Interviewer: The starting design is a minibinder against a UPF0158 family protein from Aquiflexum.

Target: MANQLSKKQVFDISQELQCGMKVFVNIDTLEYKSVLDMDDMDDFGFWDEVLEEIENNWKRFFTIEKMSSREGFQIMENFVDELEDGYFRDNLIKILNRKSPFANFKAEVESSEFREQWFAFRDAAYVEYVQEELEMNDVAFEK

Starting binder: MIEEIEETLVEIIEIKVHFLLMLTRIFLRVLDNGGSSGGYIPSDRDEEIFERLKRKLYEQKPKKIKKQRKKLKKLIEEEEK

Here is the predicted structure of the unmutated complex.
Amino acid sequence: MANQLSKKQVFDISQELQCGMKVFVNIDTLEYKSVLDMDDMDDFGFWDEVLEEIENNWKRFFTIEKMSSREGFQIMENFVDELEDGYFRDNLIKILNRKSPFANFKAEVESSEFREQWFAFRDAAYVEYVQEELEMNDVAFEK
Amino acid sequence: MIEEIEETLVEIIEIKVHFLLMLTRIFLRVLDNGGSSGGYIPSDRDEEIFERLKRKLYEQKPKKIKKQRKKLKKLIEEEEK
């Protein structure tokens, strides 16, 4: 079906967001292009051609932006909520309530036996985010 | 002289690529670290993410060089007109 994004395409878009890109999706062709999401940084015009194409046809594209810090924090909270009661879960709760929660959460989880579970959980959360953005823009995708 | 200008333009682009790679590594730390650059230690997963971004930048480098060469050639033609 040429009018629907595959599971792989949805996952690939989600991975673009994870690496700091924003994604522009053409609603007619379902082709997508990404540019570095340069809030405060100059990209030295490396993506100008892509941005010109988007600007020249802006009504046919919508933008999927990276998740906010609040959204990223929510993913960590949701992961902790699914863990079994115990010392590890209690420690992560404490970490999320202290300063530098992202760095300390990362250090604790990624050195633990739950490392791969966390990566899978985060990947799934990014995929779900992309799916929600596609639904809001009436773009079909394979579930 | 024109060849020297072209070589200088390519060198400037190479410097910008290097600088941007440094900035994006910092940016990815800040993004993953909730807006703070301190205390972050990259994992092998983080390095995979950075390598993906690096490849995307390297895909843009030859396009940027080609575009700059076209701009230089156009400026030279306008001066000779």
């Amino acid at each position: 079906m040429a009018n629907q994004l595959s599971k792989k395409q949805v996952f690939d878009i989600s991975q673009e967001l994870q690496c700091g890109m924003k994604v522009f999706v053409n609603i007619d062709t379902l082709e997508y292009k990404s540019v570095l999401d340069m809030d405060d940084m100059d990209d030295f015009g490396f993506w100008d051609e892509v941005l010109e194409e988007i600007e020249n046809n802006w009504k046919r594209f919508f933008t999927i932006e990276k998740m906010s810090s609040r959204e990223g924090f929510q993913i960590m909270e949701n992961f902790v909520d699914e863990l079994e009661d115990g010392y590890f879960r209690d420690n992560l709760i404490k970490i999320l309530n202290r300063k530098s929660p992202f760095a300390n959460f990362k250090a604790e989880v990624e050195s633990s036996e739950f490392r791969e579970q966390w990566f899978a959980f985060r990947d799934a959360a990014y995929v779900e985010y992309v799916q929600e953005e596609l639904e809001m823009n009436d773009v079909a995708f394979e579930k | 002289m024109i060849e020297e200008i072209e070589e200088t333009l390519v060198e400037i682009i190479e410097i910008k690529v290097h600088f941007l790679l440094m900035l994006t590594r910092i940016f990815l730390r800040v993004l993953d670290n909730g807006g703070s650059s301190g205390g972050y230690i990259p994992s092998d997963r983080d390095e995979e993410i950075f390598e993906r971004l690096k490849r995307k930048l390297y895909e843009q480098k030859p396009k940027k060089i080609k575009k700059q060469r076209k701009k230089l050639k156009k400026l030279i033609e306008e001066e000779e007109k």

How does it sit?

Designer: Two helices lie against the target, joined by a loop. The first rests on target Phe44 and Phe46, the second runs past target Cys19, Met21 and Trp47, and the loop reaches target Lys106 and Glu110. All structures and binding effects here are computed predictions, not laboratory measurements. Each step mutates the parent, the best design so far.

Interviewer: Take valine 17 to leucine in the first helix and glutamine 60 to arginine in the second. Both original residues touch target Phe46, and Gln60 also meets Trp47. Does the pair strengthen or weaken the complex?

Designer: It is predicted to strengthen it, and becomes the parent. The binder shifts and Leu17 loses steady contact. Arg60 keeps both aromatic contacts, hydrogen-bonds to the target's Phe46 backbone and forms a salt bridge with Glu49, probably explaining the gain, though neither mutation is isolated.

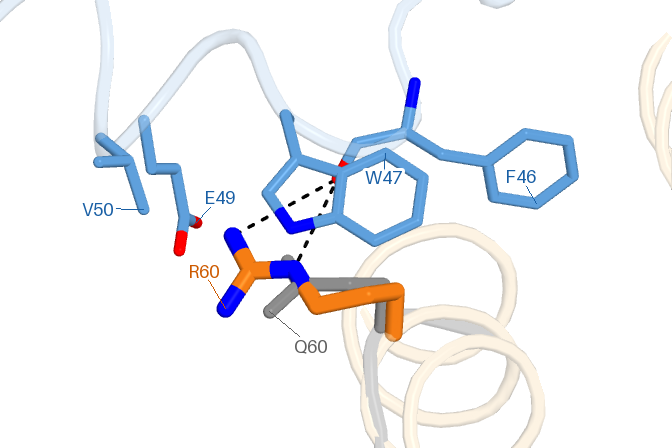
Glutamine 60 to arginine, with the old side chain gray, the new one orange, and target Phe46, Trp47, Glu49 and Val50 blue. Each close-up shows one of several predicted models, with close polar atoms joined by dashes; the discussion ignores those that don't recur across predictions.

Interviewer: Will tyrosine 40 to leucine, with leucine 57 to phenylalanine, let the binder engage more strongly? The loop's Tyr40 hydrogen-bonds to target Lys106; the second helix's Leu57 lies against target Phe46 and Trp47.

Designer: No, less strongly in the prediction, so the parent stays. No reliable pose emerges. Losing the hydroxyl or crowding the aromatic patch could be responsible.

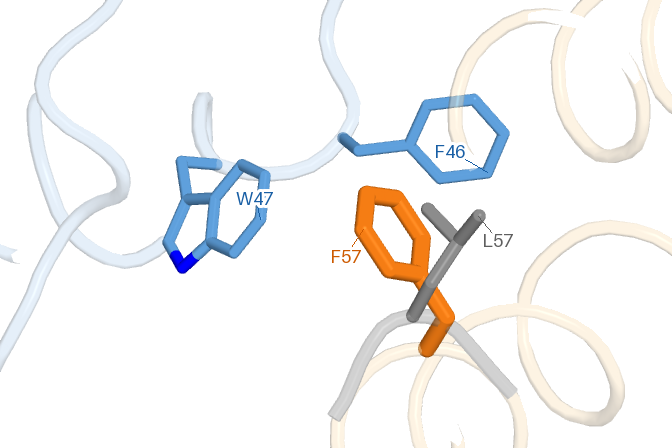
Leucine 57 to phenylalanine beside target Phe46 and Trp47.

Interviewer: The first helix's Phe27 has no steady contact. Does phenylalanine 27 to lysine weaken or strengthen binding?

Designer: It strengthens predicted binding and is kept. The pose shifts, and Lys27 lies along target Met38 and pairs with Asp39. A long carbon chain ending in a positive charge seems to suit these neighbors.

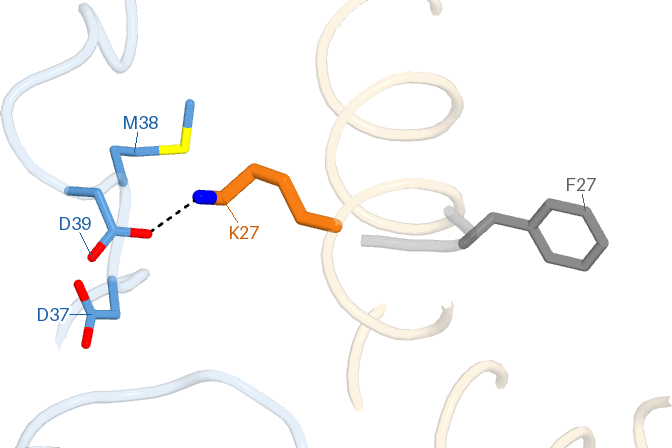
Phenylalanine 27 to lysine near target Met38 and Asp39, with the old binder overlaid on the new pose.

Interviewer: Do methionine 22 to lysine and lysine 67 to arginine tend to improve or spoil binding? Met22, in the first helix, now lacks steady contact; Lys67, in the second, pairs with target Asp48.

Designer: They spoil predicted binding badly and are discarded. The binder has no dependable placement, and the old contacts don't explain why.

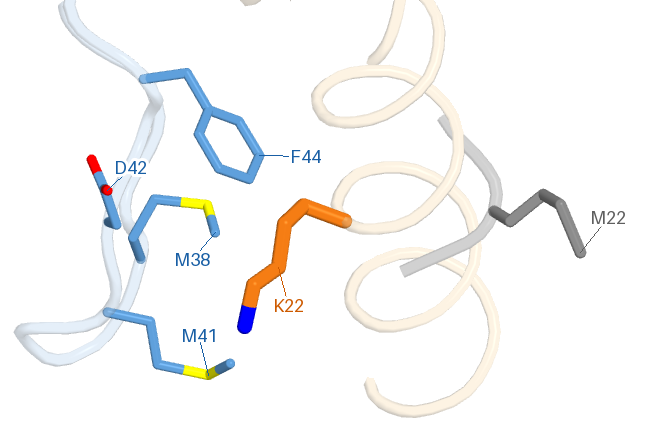
Methionine 22 to lysine near target Met38, Met41 and Phe44, overlaid on the parent's pose.

Interviewer: Assume phenylalanine 19 to lysine, isoleucine 41 to glutamate and aspartate 46 to glutamate. The first helix's Phe19 touches target Phe44. Target Lys106 bonds to the loop backbone at Ile41 and pairs with Asp46 in the second helix. Is binding predicted to drop?

Designer: Yes, sharply, and the parent stands. The pose is uncertain. Extra negative charge near target Glu110 might hurt, but the mutations can't be separated.

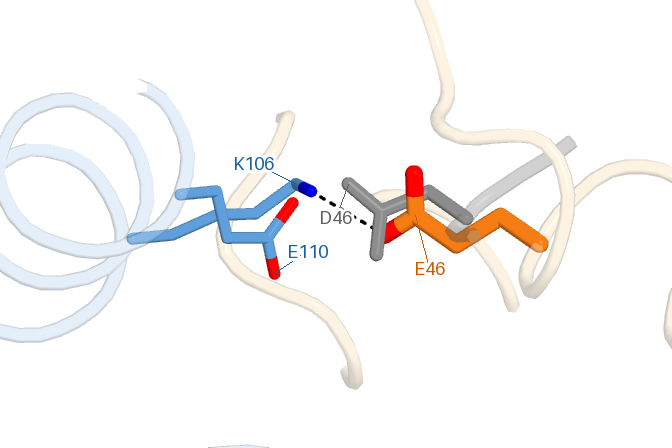
Aspartate 46 to glutamate beside target Lys106 and Glu110.

Interviewer: Does isoleucine 41 to glutamate strengthen or weaken the complex alongside lysine 56 to isoleucine? Ile41 has that backbone bond; Lys56, in the second helix, pairs with target Glu16 and touches Cys19 and Met21.

Designer: The modelled complex weakens greatly, with no trustworthy pose, so neither is kept. Glu41 is now a repeat suspect, although isoleucine also cannot supply Lys56's salt bridge.

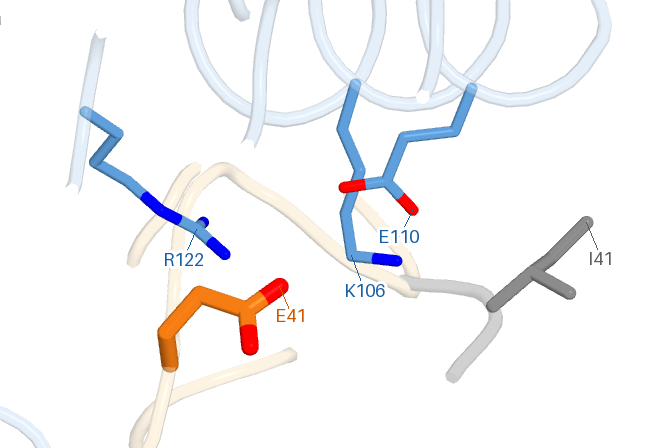
Isoleucine 41 to glutamate near target Lys106, Glu110 and Arg122, overlaid on the parent's pose.

Interviewer: Will isoleucine 26 to glutamate, with lysine 67 to arginine, give stronger engagement? The first helix's Ile26 has no steady contact, and Lys67 still pairs with target Asp48.

Designer: Yes, by prediction, and both carry forward. Glu26 stays off the interface, while Arg67 lies against target Asp48 and Glu49 and pairs with Glu52. Its broad charged tip plausibly suits that acidic stretch, which makes Lys22 the likelier cause of the earlier loss.

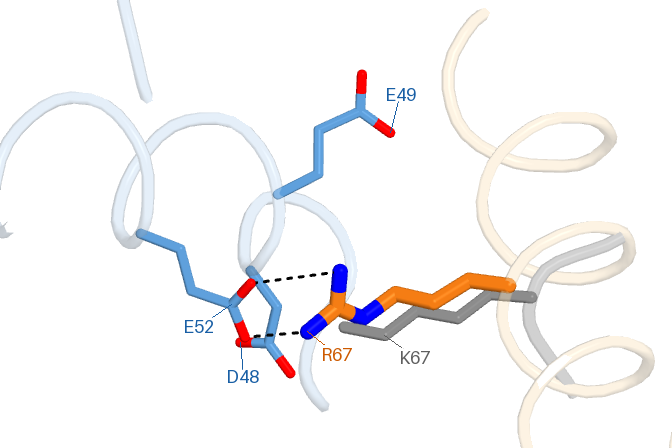
Lysine 67 to arginine beside target Asp48, Glu49 and Glu52.

Interviewer: Consider leucine 28 to glutamate, serine 43 to asparagine and leucine 53 to isoleucine. Leu28 and Leu53, on different helices, meet target Cys19, the latter only faintly, as it does Met21 and Leu36. The loop's Ser43 hydrogen-bonds to target Glu110. Does binding weaken or strengthen?

Designer: Predicted binding weakens severely, so all are dropped. No convincing pose forms. Putting charge against a nonpolar patch may be costly, as may losing serine's hydroxyl.

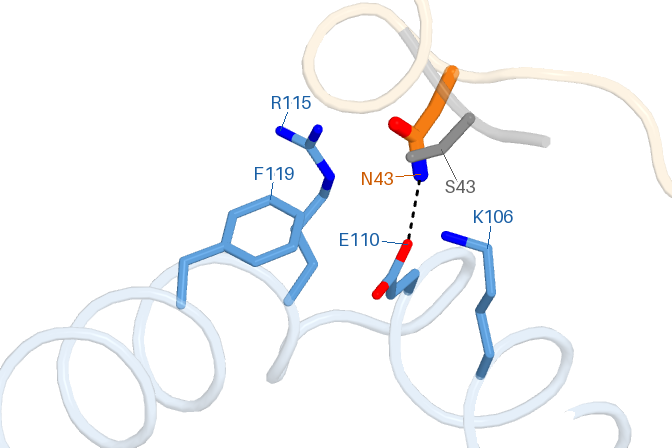
Serine 43 to asparagine near target Lys106, Glu110 and Phe119.

Interviewer: Does leucine 53 to isoleucine improve or spoil binding with aspartate 32 to leucine? Leu53 has those faint contacts; Asp32, late in the first helix, grazes target Phe102, Lys106 and Arg122.

Designer: It seems to do neither in the prediction, so the parent remains. Leu32 only brushes target Phe102, while Ile53 settles against Cys19, Met21 and Leu36. That tolerance points to Glu28 or Asn43 in the previous step.

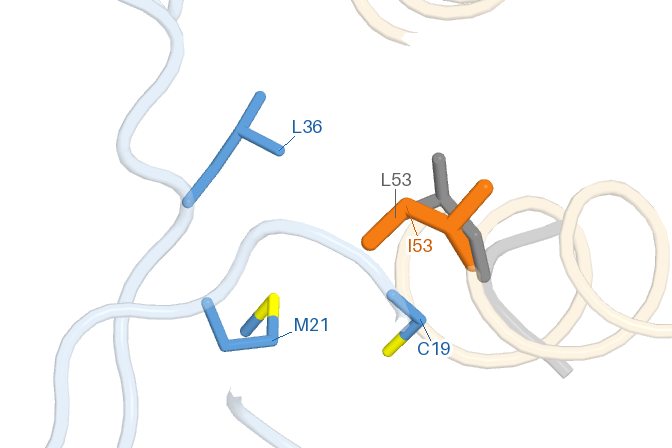
Leucine 53 to isoleucine beside target Cys19, Met21 and Leu36.

Interviewer: Assume phenylalanine 19 to glutamine, glycine 38 to leucine and arginine 67 to glutamate. Phe19 touches target Phe44, the loop's Gly38 skims target Ala103, and Arg67 pairs with target Glu52. Does predicted binding drop?

Designer: Yes, steeply, and nothing is kept. The placement is unreliable. Glu67 would face like charges, and replacing glycine could strain the loop.

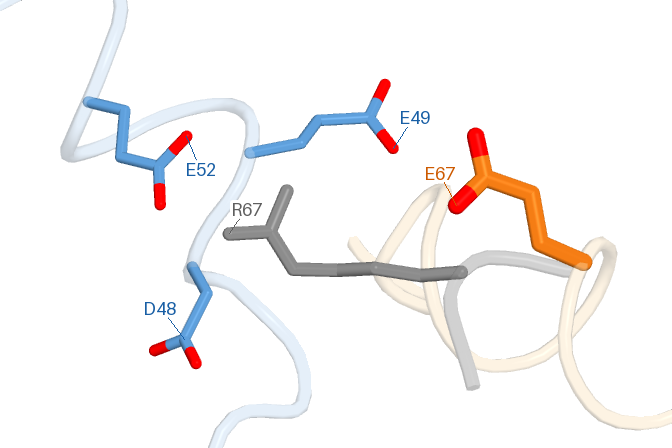
Arginine 67 to glutamate near target Asp48, Glu49 and Glu52, overlaid on the parent's pose.

Interviewer: What about proline 42 to tyrosine, arginine 60 to phenylalanine and lysine 64 to tyrosine? The loop's Pro42 grazes target Lys106. Arg60 holds target Phe46, Trp47 and Glu49, and nearby Lys64 bonds to the target's Phe44 backbone. Is the complex stronger or weaker?

Designer: Much weaker as modelled, so the parent stays. Tyr42 makes no steady contact and Tyr64 preserves lysine's contacts, but Phe60 retains only target Phe46. Losing arginine's salt bridge and hydrogen bond is the likeliest cost.

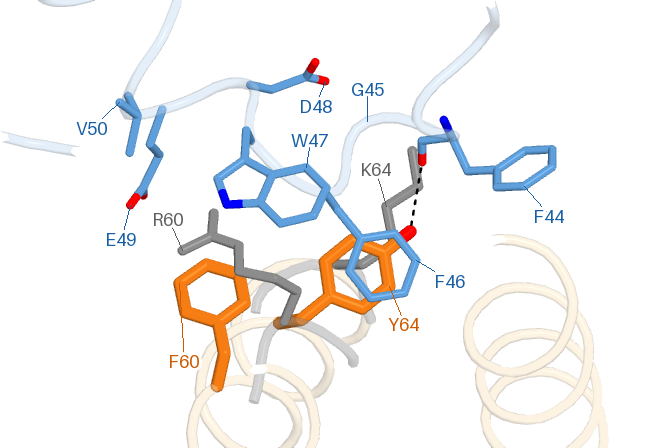
Arginine 60 to phenylalanine and lysine 64 to tyrosine near target Phe44, Phe46, Trp47 and Glu49.

Interviewer: Will lysine 16 to methionine, asparagine 33 to isoleucine and lysine 56 to tyrosine tighten engagement? In the first helix, Lys16 touches target Phe44 and Phe46, and Asn33 bonds to the target's Ala103 backbone. Lys56 pairs with target Glu16.

Designer: No, predicted engagement is far weaker, with no settled pose, and they are discarded. Both Lys56 replacements accompany large losses, suggesting its charge matters, though neither comes alone.

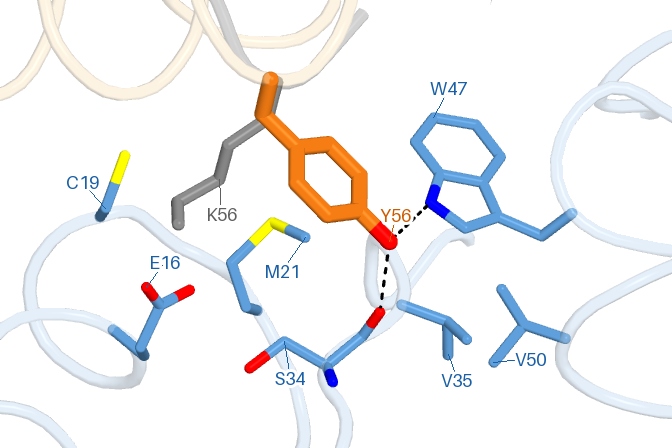
Lysine 56 to tyrosine near target Glu16, Cys19 and Met21.

Interviewer: In the first helix, Thr8 lacks steady contact, Thr24 touches target Leu36 and Met38, and Asp32 grazes target Phe102, Lys106 and Arg122. Do threonine 8 to isoleucine, threonine 24 to alanine and aspartate 32 to glutamine weaken or strengthen binding?

Designer: They strengthen computed binding, making a new parent. Ile8 stays clear, Ala24 keeps target Leu36, and Gln32 brushes Phe102. Binder Leu23 and Leu57 gain nonpolar contacts. Alanine may allow closer packing or a steadier helix, but the credit is unresolved.

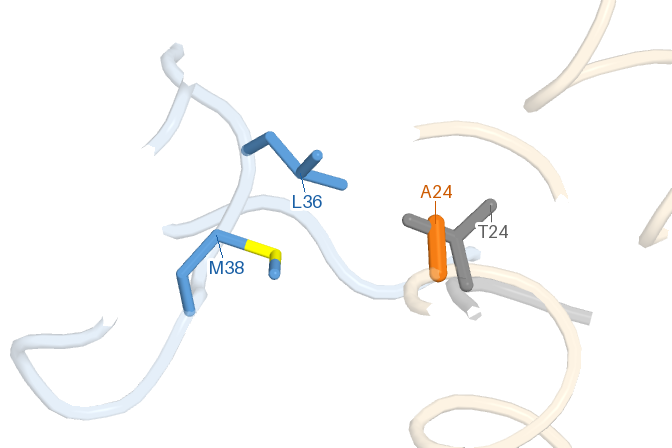
Threonine 24 to alanine beside target Leu36 and Met38.

Interviewer: Do leucine 28 to phenylalanine, tyrosine 40 to lysine and serine 43 to threonine improve or spoil binding? The originals contact target Cys19, Lys106 and Glu110, respectively.

Designer: Neither, by prediction, so the parent holds. Phe28 keeps target Cys19, Lys40 turns to Ala103 and Asn104, and Thr43 adds packing while preserving the Glu110 bond. Backbone hydrogen bonds are gained and lost elsewhere, perhaps cancelling out.

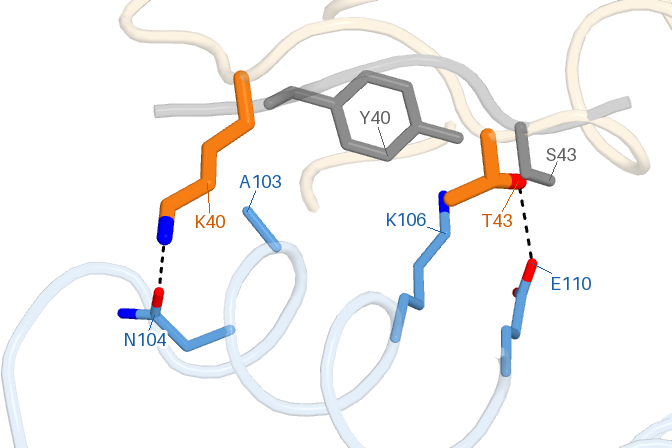
Serine 43 to threonine and tyrosine 40 to lysine near target Ala103, Asn104, Lys106 and Glu110.

Interviewer: Assume phenylalanine 19 to lysine alone, at the contact with target Phe44. Is binding predicted to drop?

Designer: No, it stays about level, and the parent is unchanged. Lys19 still touches target Phe44, presumably through its carbon chain, so a ring appears unnecessary.

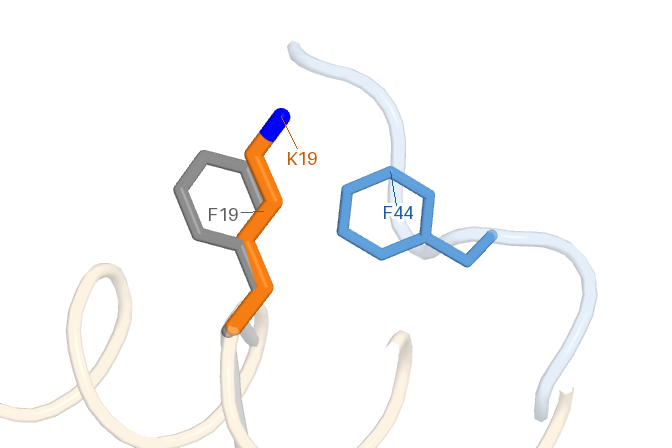
Phenylalanine 19 to lysine beside target Phe44.

Interviewer: Now combine phenylalanine 19 to lysine, leucine 28 to phenylalanine and serine 43 to threonine, facing target Phe44, Cys19 and Glu110. Does that strengthen or weaken the complex?

Designer: It strengthens the modelled complex, and all carry forward. Those contacts persist, Thr43 adds packing on target Glu110, and binder Gln32 hydrogen-bonds to target Gln18 and Lys106. Compared with the earlier trio, this adds Lys19 and keeps Tyr40; either difference could matter.

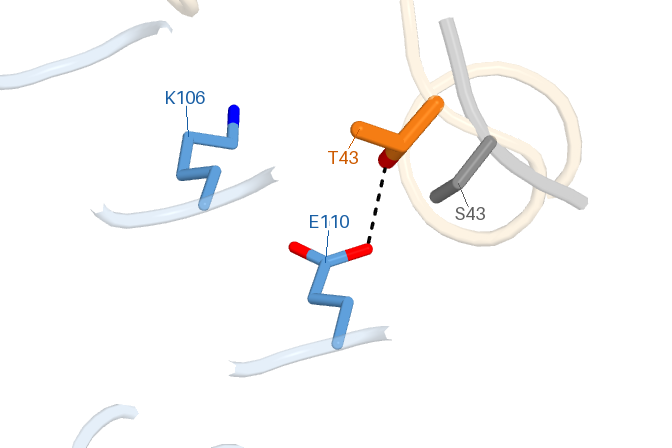
Serine 43 to threonine beside target Lys106 and Glu110.

Interviewer: Will leucine 23 to phenylalanine and arginine 52 to leucine give stronger engagement? The first helix's Leu23 touches target Met38 and Phe44; the second's Arg52 hydrogen-bonds to target Gln15.

Designer: No, predicted engagement falls drastically, and neither is kept. No credible pose appears. The ring may crowd its site, and leucine's side chain cannot hydrogen-bond.

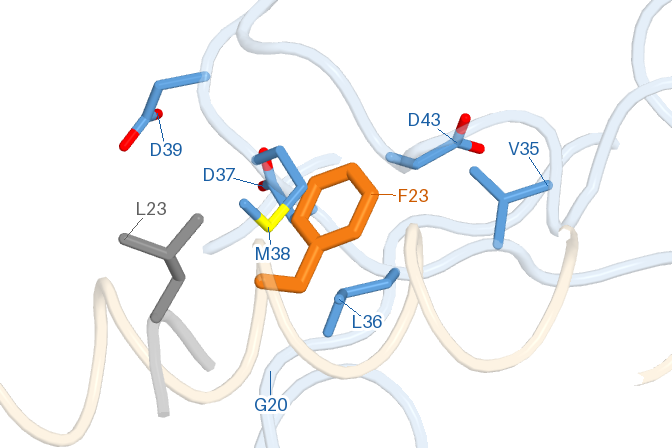
Leucine 23 to phenylalanine near target Leu36, Met38 and Asp43, overlaid on the parent's pose.

Interviewer: Do tyrosine 40 to lysine and aspartate 46 to glutamate weaken or strengthen binding? Both originals bond to target Lys106, and Tyr40 also touches Ala103.

Designer: They weaken predicted binding, so the parent stays. Glu46 preserves the salt bridge and Lys40 still touches target Ala103, but the hydrogen bonds from binder positions 40 and 32 to target Lys106 disappear. That may be the cost, though Glu46 could contribute.

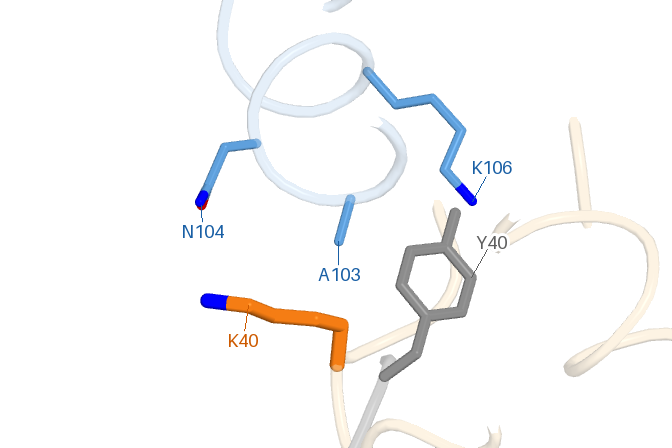
Tyrosine 40 to lysine near target Ala103, Asn104 and Lys106.

Interviewer: Which design comes out best?

Designer: The current parent, which has a confidently modelled interface and is predicted to bind far better than the start.

Final binder: MIEEIEEILVEIIEIKLHKLLMLAREKFRVLQNGGSSGGYIPTDRDEEIFERLKRKLYERKPKKIKRQRKKLKKLIEEEEK

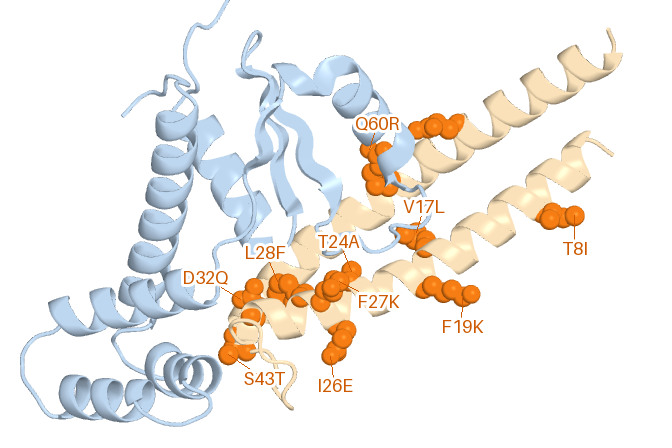
The final complex, with the target pale blue, the binder pale orange and mutated side chains as orange spheres.

Interviewer: What does this target want from a binder?

Designer: The predictions favor a nonpolar center: binder Leu20, Leu23, Ala24, Phe28, Leu53 and Leu57 covering target Cys19, Met21, Leu36, Met38, Phe44, Phe46 and Trp47. Around it, they favor long, positive side chains, with binder Lys27 at target Asp39, Lys56 at Glu16, and Arg60 and Arg67 at Glu49. Polar groups complete the interface: binder Gln32, Tyr40 and Asp46 hold target Lys106, Thr43 meets Glu110, and Arg52 meets Gln15.

They disfavor acids at binder positions 28, 41 and 67, lysine at 22, larger rings at 23 and 57, and removing positive charge at 52, 56 or 60. Those warnings come from combined mutations, so each remains an inference.